# Side-chain changes in a minibinder against Gar1

The target was the H/ACA RNA-protein complex protein Gar1 from a Candidatus Bathyarchaeota archaeon.

Target sequence: MLGVILKVKGAIKIGKIVLKTLTNHLVAEAYEIPRIYELVYNKNGEEIGMVIDILGNVNTPFLTIKPSDRYKYKVNKLVGEDIFAIRFKGKPKQYNRSP

Starting minibinder: MEILKLTLEQAKKLVEALKAEGKTIPVESLLDSFSFARHMVEKNGSESYEFEKYRRVKKDGKNTIVKGRYVFDAEKNEIALVIVEIVYED

Predicted structure:
Amino acid sequence: MLGVILKVKGAIKIGKIVLKTLTNHLVAEAYEIPRIYELVYNKNGEEIGMVIDILGNVNTPFLTIKPSDRYKYKVNKLVGEDIFAIRFKGKPKQYNRSP
Amino acid sequence: MEILKLTLEQAKKLVEALKAEGKTIPVESLLDSFSFARHMVEKNGSESYEFEKYRRVKKDGKNTIVKGRYVFDAEKNEIALVIVEIVYED
């Protein structure tokens, strides 16, 4: 079954989560390079976190994602999931950088 | 040539000390690097993994993108930060 995110204008698949870190963050393979602090969404259109680091190598980039409060106690459920950004008129939605 | 070198155990001790002072967020990024690098050496079947990490920091009220180059040694369970450079400033 296709996820709800595919019906959202401006949604693009940007990667896939491959692991949970020791600090309860996520690492994803990147298909697209987002901005640092850009919000990420799951296939259901739910905000799941934000990009905090870009790492790896130029040909094989990865993202570190800080999970949203909604997901901070169930982060392991996100491993293996595709992640999406929403680029409405080319402008990504970002968190304020307060804590 | 190496700016900073820590084993995972040293990094964990640092994180615990900073948590006791209420300072956790910057140090969590270091532990994330260990998890990531361990994953990569296991995936690649290698003994080490060299990678870059880009971070956005605020310096003197300006957004700055900083690139660090890291080397993880799987046998020693150790990350060395080798090079840091500024790649963008407002």

Every structure and outcome described here came from computational prediction, and none was measured in a laboratory.

## Aspartate in place of Glu28, tyrosine in place of Lys53

The first variant changed the binder's Glu28, on helix 2, to aspartate and Lys53, on strand 2, to tyrosine. Glu28 had rested against the target's Thr23, and Lys53 against the target's Asp53 and Leu55. This variant was expected to be a much weaker binder. It had no reliably predicted binding arrangement, and the two changes could not be judged separately.

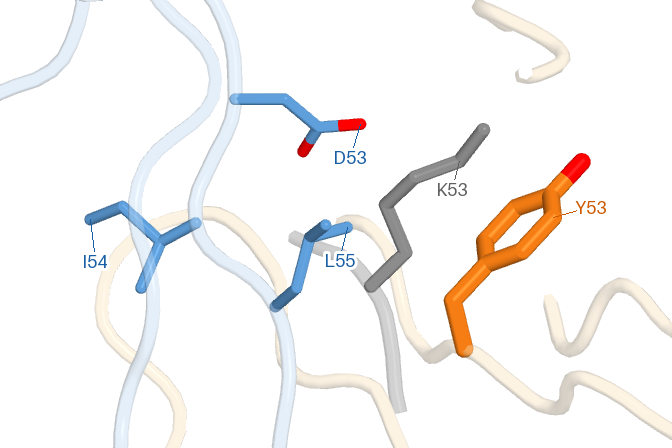
Tyrosine in place of Lys53 near the target's Asp53, Ile54 and Leu55, with the old side chain gray, the new one orange and target residues blue. These views use one predicted model apiece and draw its polar contacts as dashes; some don't hold up in repeat predictions, and the text doesn't count them.

## Phenylalanine in place of Asp32

The binder's Asp32, on helix 2, hydrogen-bonded to the target's Thr21, Thr23 and His25 and touched Thr64, while lying near the like charge of the target's Asp53. With phenylalanine there, a far weaker binder was expected, and no dependable complex emerged. The bulky ring could make none of those hydrogen bonds, which probably outweighed any relief from charge repulsion.

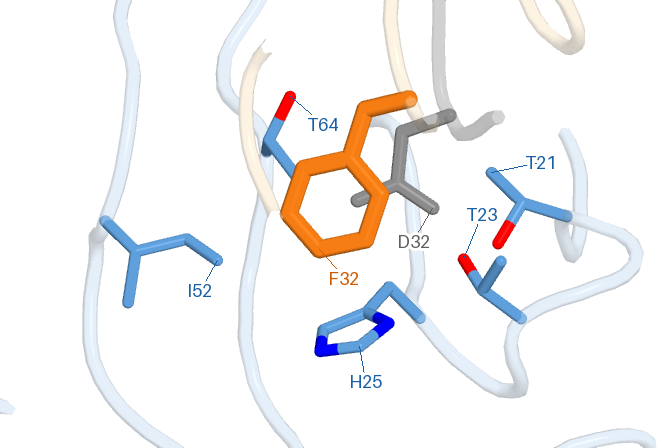
Phenylalanine in place of Asp32, with the target's Thr21, Thr23, His25, Ile52 and Thr64.

## Tyrosine in place of Asn63

On the binder's strand 3, tyrosine replaced Asn63, which only grazed the target's Arg97. The variant was expected to be a stronger binder and became the parent sequence. The new ring lay against the target's Tyr37. Elsewhere, the binder's Tyr54 and Ile65 met the target's Tyr95, and the binder's Glu89 met the target's Lys93. The larger aromatic side chain may have helped both directly and by settling neighboring parts of the interface.

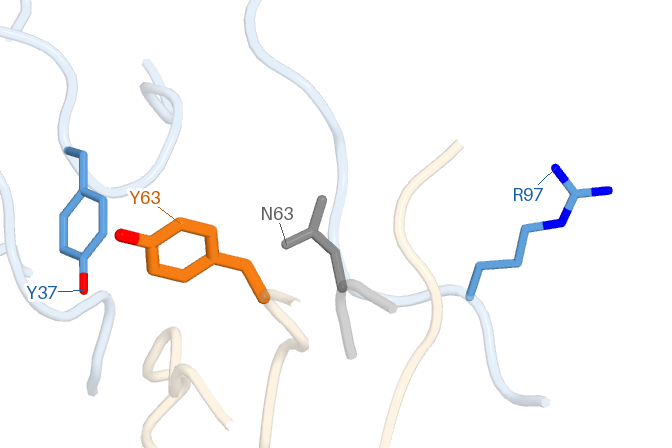
Tyrosine in place of Asn63, with the target's Tyr37 and Arg97.

## Glutamine in place of Lys53

Glutamine was tried in place of the binder's Lys53, which lay along the target's Asp53 and Leu55. The prediction was for a weaker binder. Glutamine kept the Leu55 contact and hydrogen-bonded to Asp53, but the binder's Ser29 lost its own bond to that aspartate, and the binder's Asp90 lost a backbone bond to the target's Lys93. A positive charge probably suited this acidic spot better than a neutral amide.

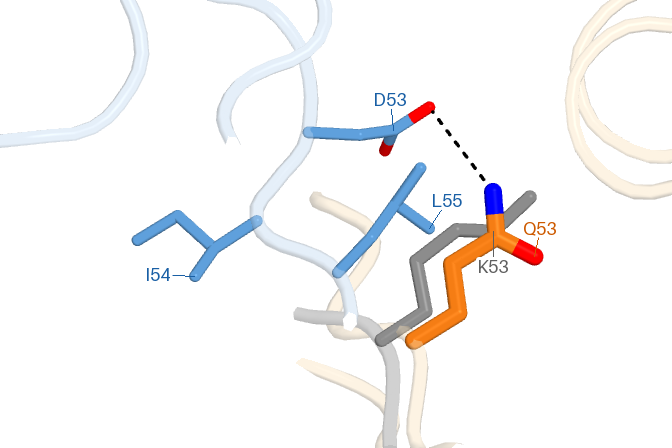
Glutamine in place of Lys53, with the target's Asp53, Ile54 and Leu55.

## Serine in place of Phe36

The binder's Phe36 projected from helix 2 onto the target's Val27, Leu55, Gly56 and Phe62. Putting serine in its place gave what was expected to be a much weaker binder, whose position on the target remained uncertain. A small polar side chain presumably left this hydrophobic patch unfilled.

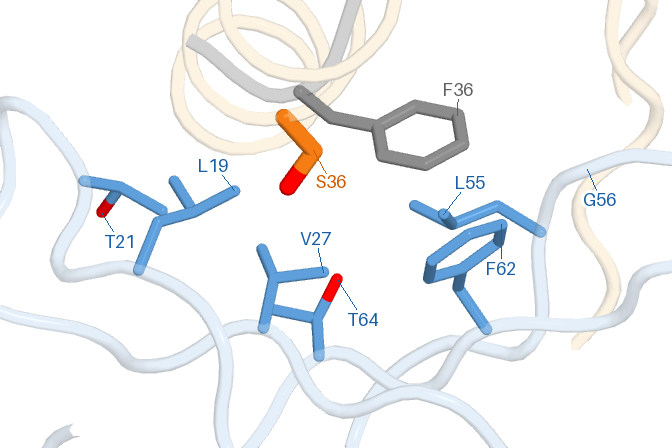
Serine in place of Phe36, overlaid on the earlier design's pose, with the target's Leu19, Thr21, Val27, Leu55, Gly56, Phe62 and Thr64.

## Tyrosine in place of His39, aspartate in place of Glu52

This variant put tyrosine at the binder's His39, which touched the target's Leu19 from helix 2, and aspartate at the binder's Glu52, whose backbone paired with the target's Gly56. It was expected to be a stronger binder, and both changes joined Tyr63 in the parent sequence.

Tyr39 covered the target's Val18 as well as Leu19, while Asp52 preserved the backbone bond. The binder's Tyr54 and Ile65 gained contacts with the target's Ile54 and Ile36, respectively, and the binder's Arg69 hydrogen-bonded to the target's Asn57. Wider hydrophobic coverage was a plausible cause, but neither change was tested alone.

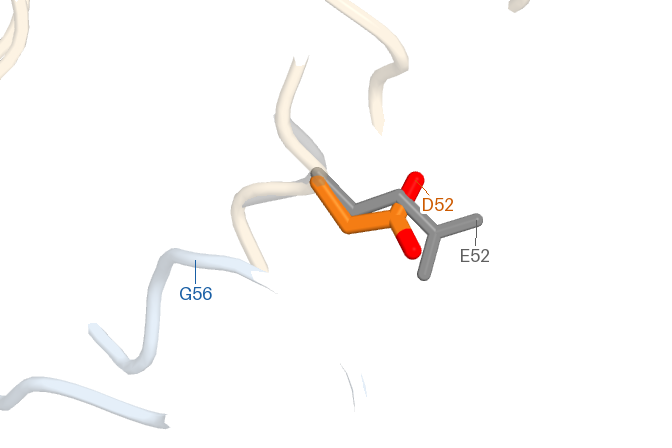
Aspartate in place of Glu52, with the target's Gly56.

## Isoleucine in place of both Thr7 and Arg56

Isoleucine replaced the binder's Thr7, a strand 1 residue without lasting target contact, and Arg56, which leaned on the target's Tyr37 from strand 2. A much weaker binder was expected. The modelling did not settle on a credible complex, leaving each change's share unclear.

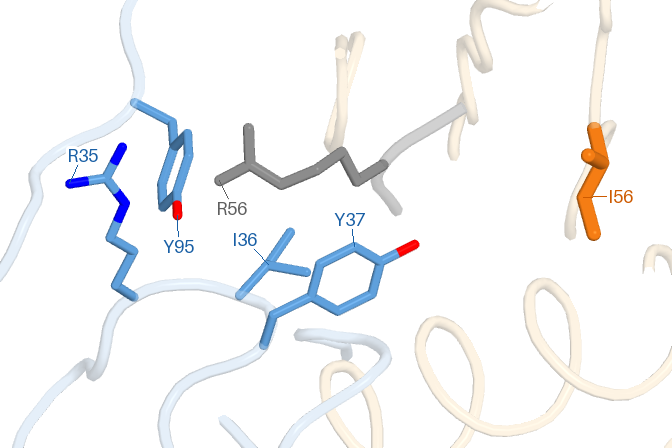
Isoleucine in place of Arg56, overlaid on the earlier design's pose, with the target's Arg35, Ile36, Tyr37 and Tyr95.

## Isoleucine in place of Arg56

Here isoleucine replaced only the binder's Arg56, the neighbor of the target's Tyr37. On its own, this change was expected to make a far weaker binder. Isoleucine touched the target's Ile36 and Tyr37 and formed a backbone hydrogen bond to the latter, but the binder's Leu8, Ser29 and Asp32 lost contacts with the target's Leu22, Asp53 and Thr64, respectively. Arginine's long, flat-ended, positive side chain may have suited the aromatic ring in a way that a short branched one could not.

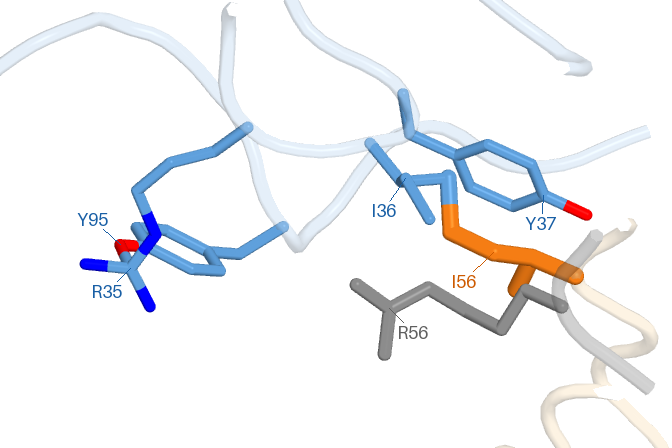
Isoleucine in place of Arg56, with the target's Arg35, Ile36, Tyr37 and Tyr95.

## Aspartate in place of Glu28, isoleucine in place of Arg56

Aspartate replaced the binder's Glu28, now touching the target's Thr23 and His25, and isoleucine replaced the binder's Arg56 beside the target's Tyr37. The pair was expected to yield a much weaker binder. Asp28 scarcely reached its partners, while Ile56 lay on the target's Ile36 and Tyr37. Removing the arginine could have accounted for the outcome by itself.

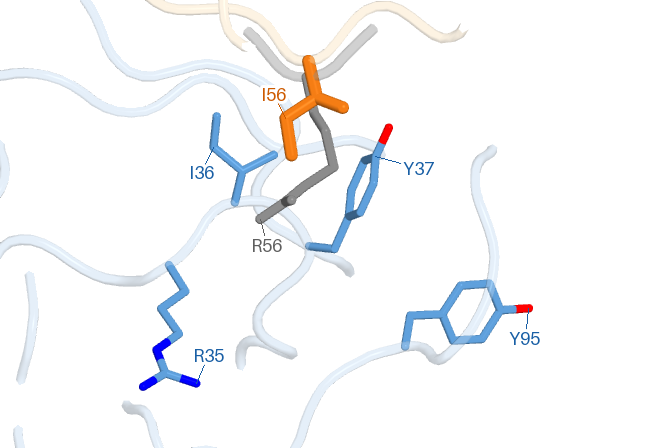
Isoleucine in place of Arg56 in the Asp28 variant, with the target's Arg35, Ile36, Tyr37 and Tyr95.

## Aspartate in place of Glu28

The binder's Glu28, against the target's Thr23 and His25, was next shortened to aspartate with no other change. The variant was expected to be about as strong a binder as the parent sequence, which was retained. Asp28 kept only the Thr23 contact, so reaching His25 seemed dispensable. This also pointed to tyrosine at binder position 53 as the likelier problem in the first variant, although that had a different parent sequence.

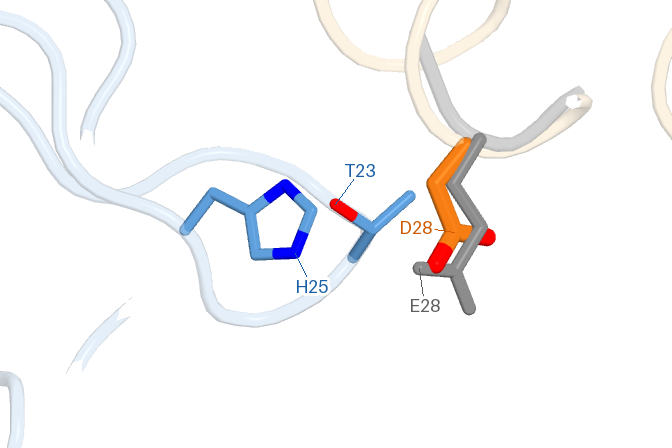
Aspartate in place of Glu28, with the target's Thr23 and His25.

## Proline in place of Glu50, isoleucine in place of Arg56

On the binder's strand 2, proline replaced Glu50, whose backbone bonded to the target's Asn57, and isoleucine replaced Arg56, next to the target's Tyr37. Expected binding was much weaker. Pro50 preserved the backbone bond, and Ile56 again met the target's Ile36 and Tyr37. The missing arginine was the likely cause, and proline's own effect remained unknown.

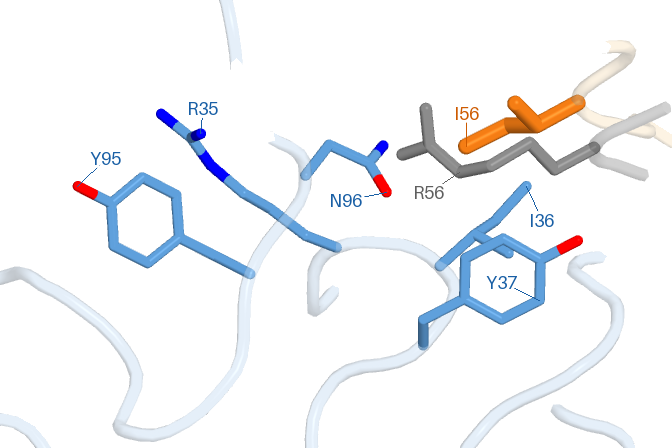
Isoleucine in place of Arg56 in the Pro50 variant, with the target's Arg35, Ile36, Tyr37, Tyr95 and Asn96.

## Glutamine in place of Lys53, isoleucine in place of Arg56

Glutamine took the place of the binder's Lys53, on the target's Asp53 and Leu55, and isoleucine that of the binder's Arg56, on the target's Tyr37. The result was expected to be a far weaker binder. Each new residue made much the same contacts as when tried singly, and the binder's Asp32 drew away from the target's Thr64. Both changes had been unfavorable alone, and neither appeared to offset the other.

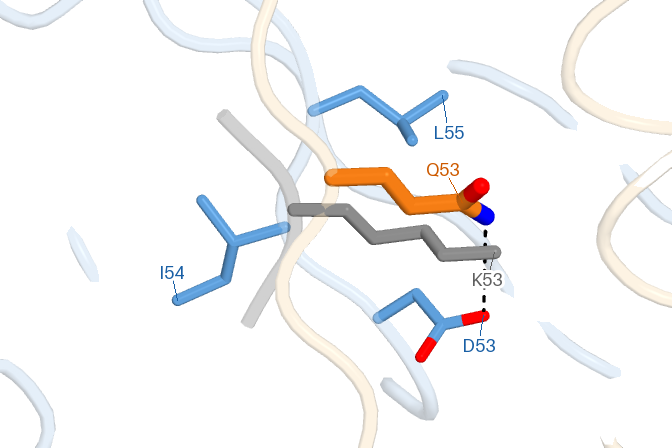
Glutamine in place of Lys53, with the target's Asp53, Ile54 and Leu55.

## Leucine in place of Lys12, lysine in place of Arg69

Leucine replaced the binder's Lys12, which brushed the target's Leu22 from helix 1, and lysine replaced the binder's Arg69, which hydrogen-bonded to the target's Asn57 from strand 3. Expected binding was essentially unchanged, and the parent sequence stood. Neither new residue held a persistent target contact, suggesting that the original ones had contributed little.

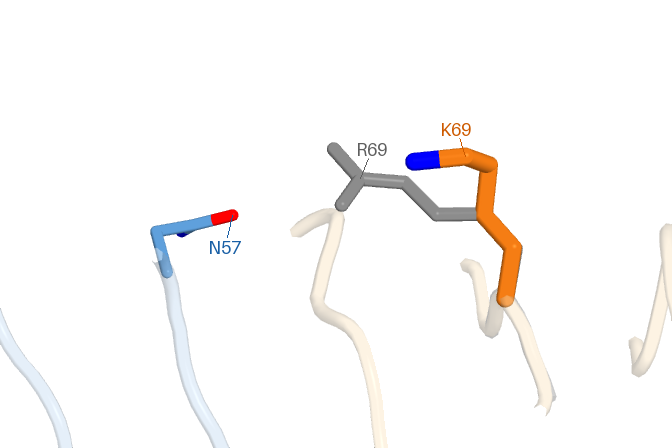
Lysine in place of Arg69, with the target's Asn57.

## Valine in place of Ile25

Valine was substituted for the binder's Ile25, a helix 2 residue with no regular target contact. The variant was expected to be neither a stronger nor a weaker binder and was not carried forward. Valine also stayed clear of the target, which probably explained the tolerance.

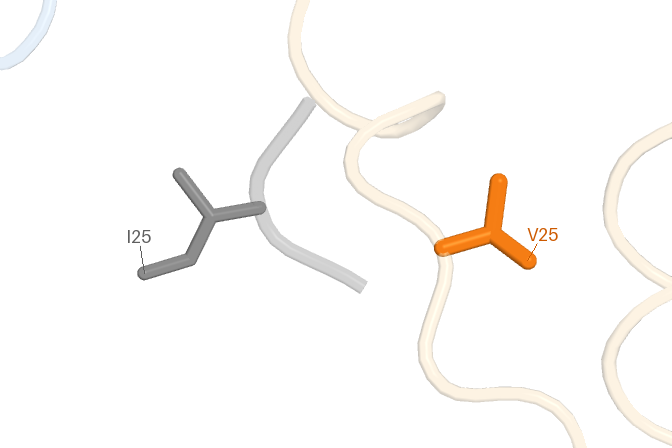
Valine in place of Ile25, with the old binder overlaid on the new pose and no target residue near enough to draw.

## Methionine in place of Phe36

Methionine replaced the binder's Phe36 over the target's Val27, Leu55, Gly56 and Phe62. A weaker binder was expected, though the setback was smaller than serine's had been. Met36 kept these contacts except for Gly56, and the binder's Tyr39 gained a hydrogen bond to the target's Glu29 and contact with Phe62. A flexible hydrophobic chain apparently filled the patch only partly, whereas the flat ring could lie close over the glycine.

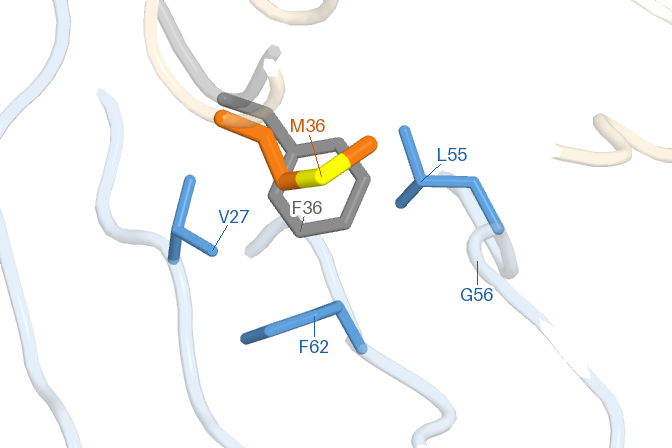
Methionine in place of Phe36, with the target's Val27, Leu55, Gly56 and Phe62.

## Arginine in place of Tyr54, threonine in place of Arg55

Arginine replaced the binder's Tyr54, which paired its backbone with the target's Ile54 and packed against that residue and Tyr95. Threonine replaced the binder's Arg55, which skimmed the target's Ile36, Ile52 and Asp53. This variant was expected to be a weaker binder.

Arg54 retained the Ile54 interactions but lost Tyr95, and the binder's Ile65 left the target's Ile36. Thr55 hydrogen-bonded to the target's Asp53 and Ile52 backbone. The lost packing may have outweighed the new bonds, although the changes were never separated.

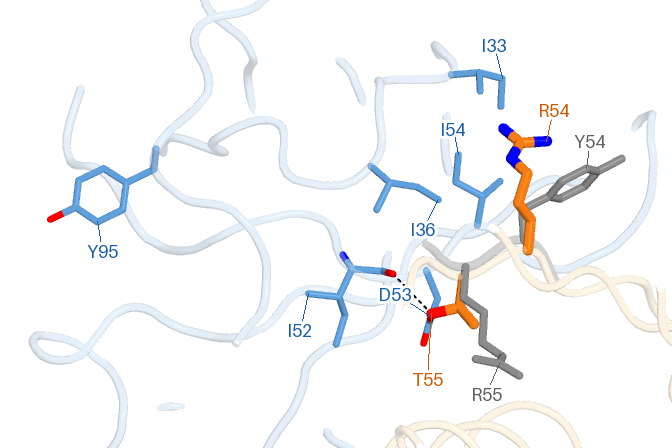
Arginine in place of Tyr54 and threonine in place of Arg55, with the target's Ile33, Ile36, Ile52, Asp53, Ile54 and Tyr95.

## Arginine in place of Glu28

Arginine reversed the charge of the binder's Glu28, beside the target's Thr23 and His25. The prediction was again for a weaker binder. Arg28 made only glancing contact with Thr23, and the binder's Ser29, Ile65 and Arg69 lost their links to the target's Asp53, Ile36 and Asn57, respectively. Since aspartate had been tolerated, the positive charge or added bulk was the likely difficulty.

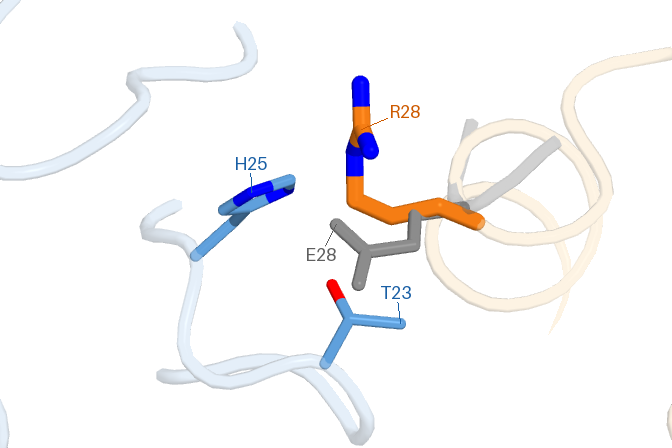
Arginine in place of Glu28, with the target's Thr23 and His25.

## Tyrosine in place of Leu8, isoleucine in place of Arg56

Tyrosine replaced the binder's Leu8, which met the target's Leu22 from helix 1, and isoleucine replaced the binder's Arg56 at the target's Tyr37. The variant was expected to be a much weaker binder. Tyr8 still touched Leu22, Ile56 lay on the target's Ile36 and Tyr37, and the binder's Lys53 gained a salt bridge to the target's Asp53. The binder's Asp32 and Ile65, however, parted from the target's Thr64 and Ile36. As before, losing the arginine was probably sufficient.

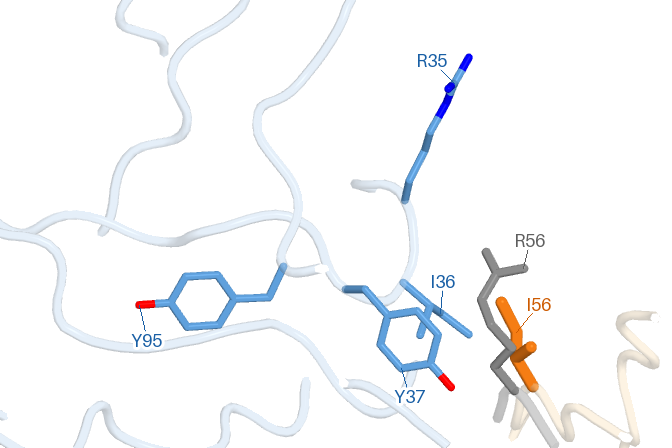
Isoleucine in place of Arg56 in the Tyr8 variant, with the target's Arg35, Ile36, Tyr37 and Tyr95.

## The resulting design

The best design carried tyrosine in place of His39, aspartate in place of Glu52 and tyrosine in place of Asn63. It was expected to be a much stronger binder than the starting sequence, and its interface was predicted with confidence.

Final sequence: MEILKLTLEQAKKLVEALKAEGKTIPVESLLDSFSFARYMVEKNGSESYEFDKYRRVKKDGKYTIVKGRYVFDAEKNEIALVIVEIVYED

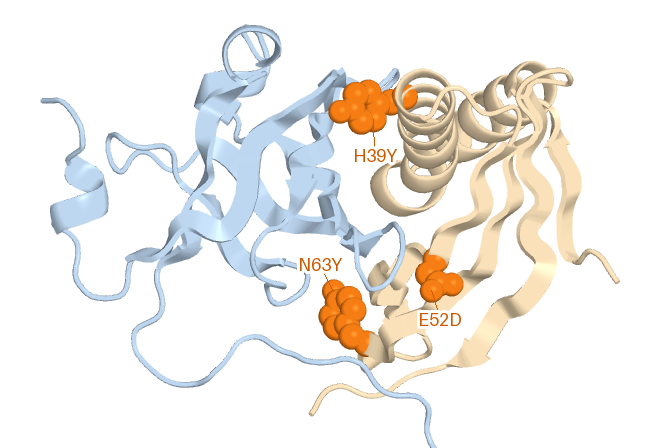
The whole final complex, with the target pale blue, the binder pale orange and the side chains that differ from the start as orange spheres.

## What the predictions favored for Gar1

On the binder's helix 2, the predictions favored a small hydrogen-bond acceptor, Asp32, among the target's Thr21, Thr23 and His25, and an aromatic ring, Phe36, over the target's Val27, Leu55, Gly56 and Phe62. Either acidic residue served at binder position 28. The binder's Tyr39, introduced together with Asp52, covered the target's Val18 and Leu19.

The binder's strand 2 paired its backbone with the target's Ile54 and Gly56. Along it, the predictions favored lysine at 53 near the target's Asp53, arginine at 56 against the target's Tyr37 and, less certainly, tyrosine at 54 against the target's Tyr95. Tyrosine was also favored at binder position 63, although its Tyr37 contact did not persist in the final model. The binder's C-terminal residues ran along the target's Gln94 to Ser98, with salt bridges from Glu85 and Glu89 to the target's Arg97 and Arg35, but were never varied.

The predictions argued against a bulky nonpolar ring at binder position 32, a small or flexible side chain at 36, arginine at 28, glutamine at 53 and isoleucine at 56. New local contacts did not reliably make up for losing a side chain that already matched the target in shape and charge.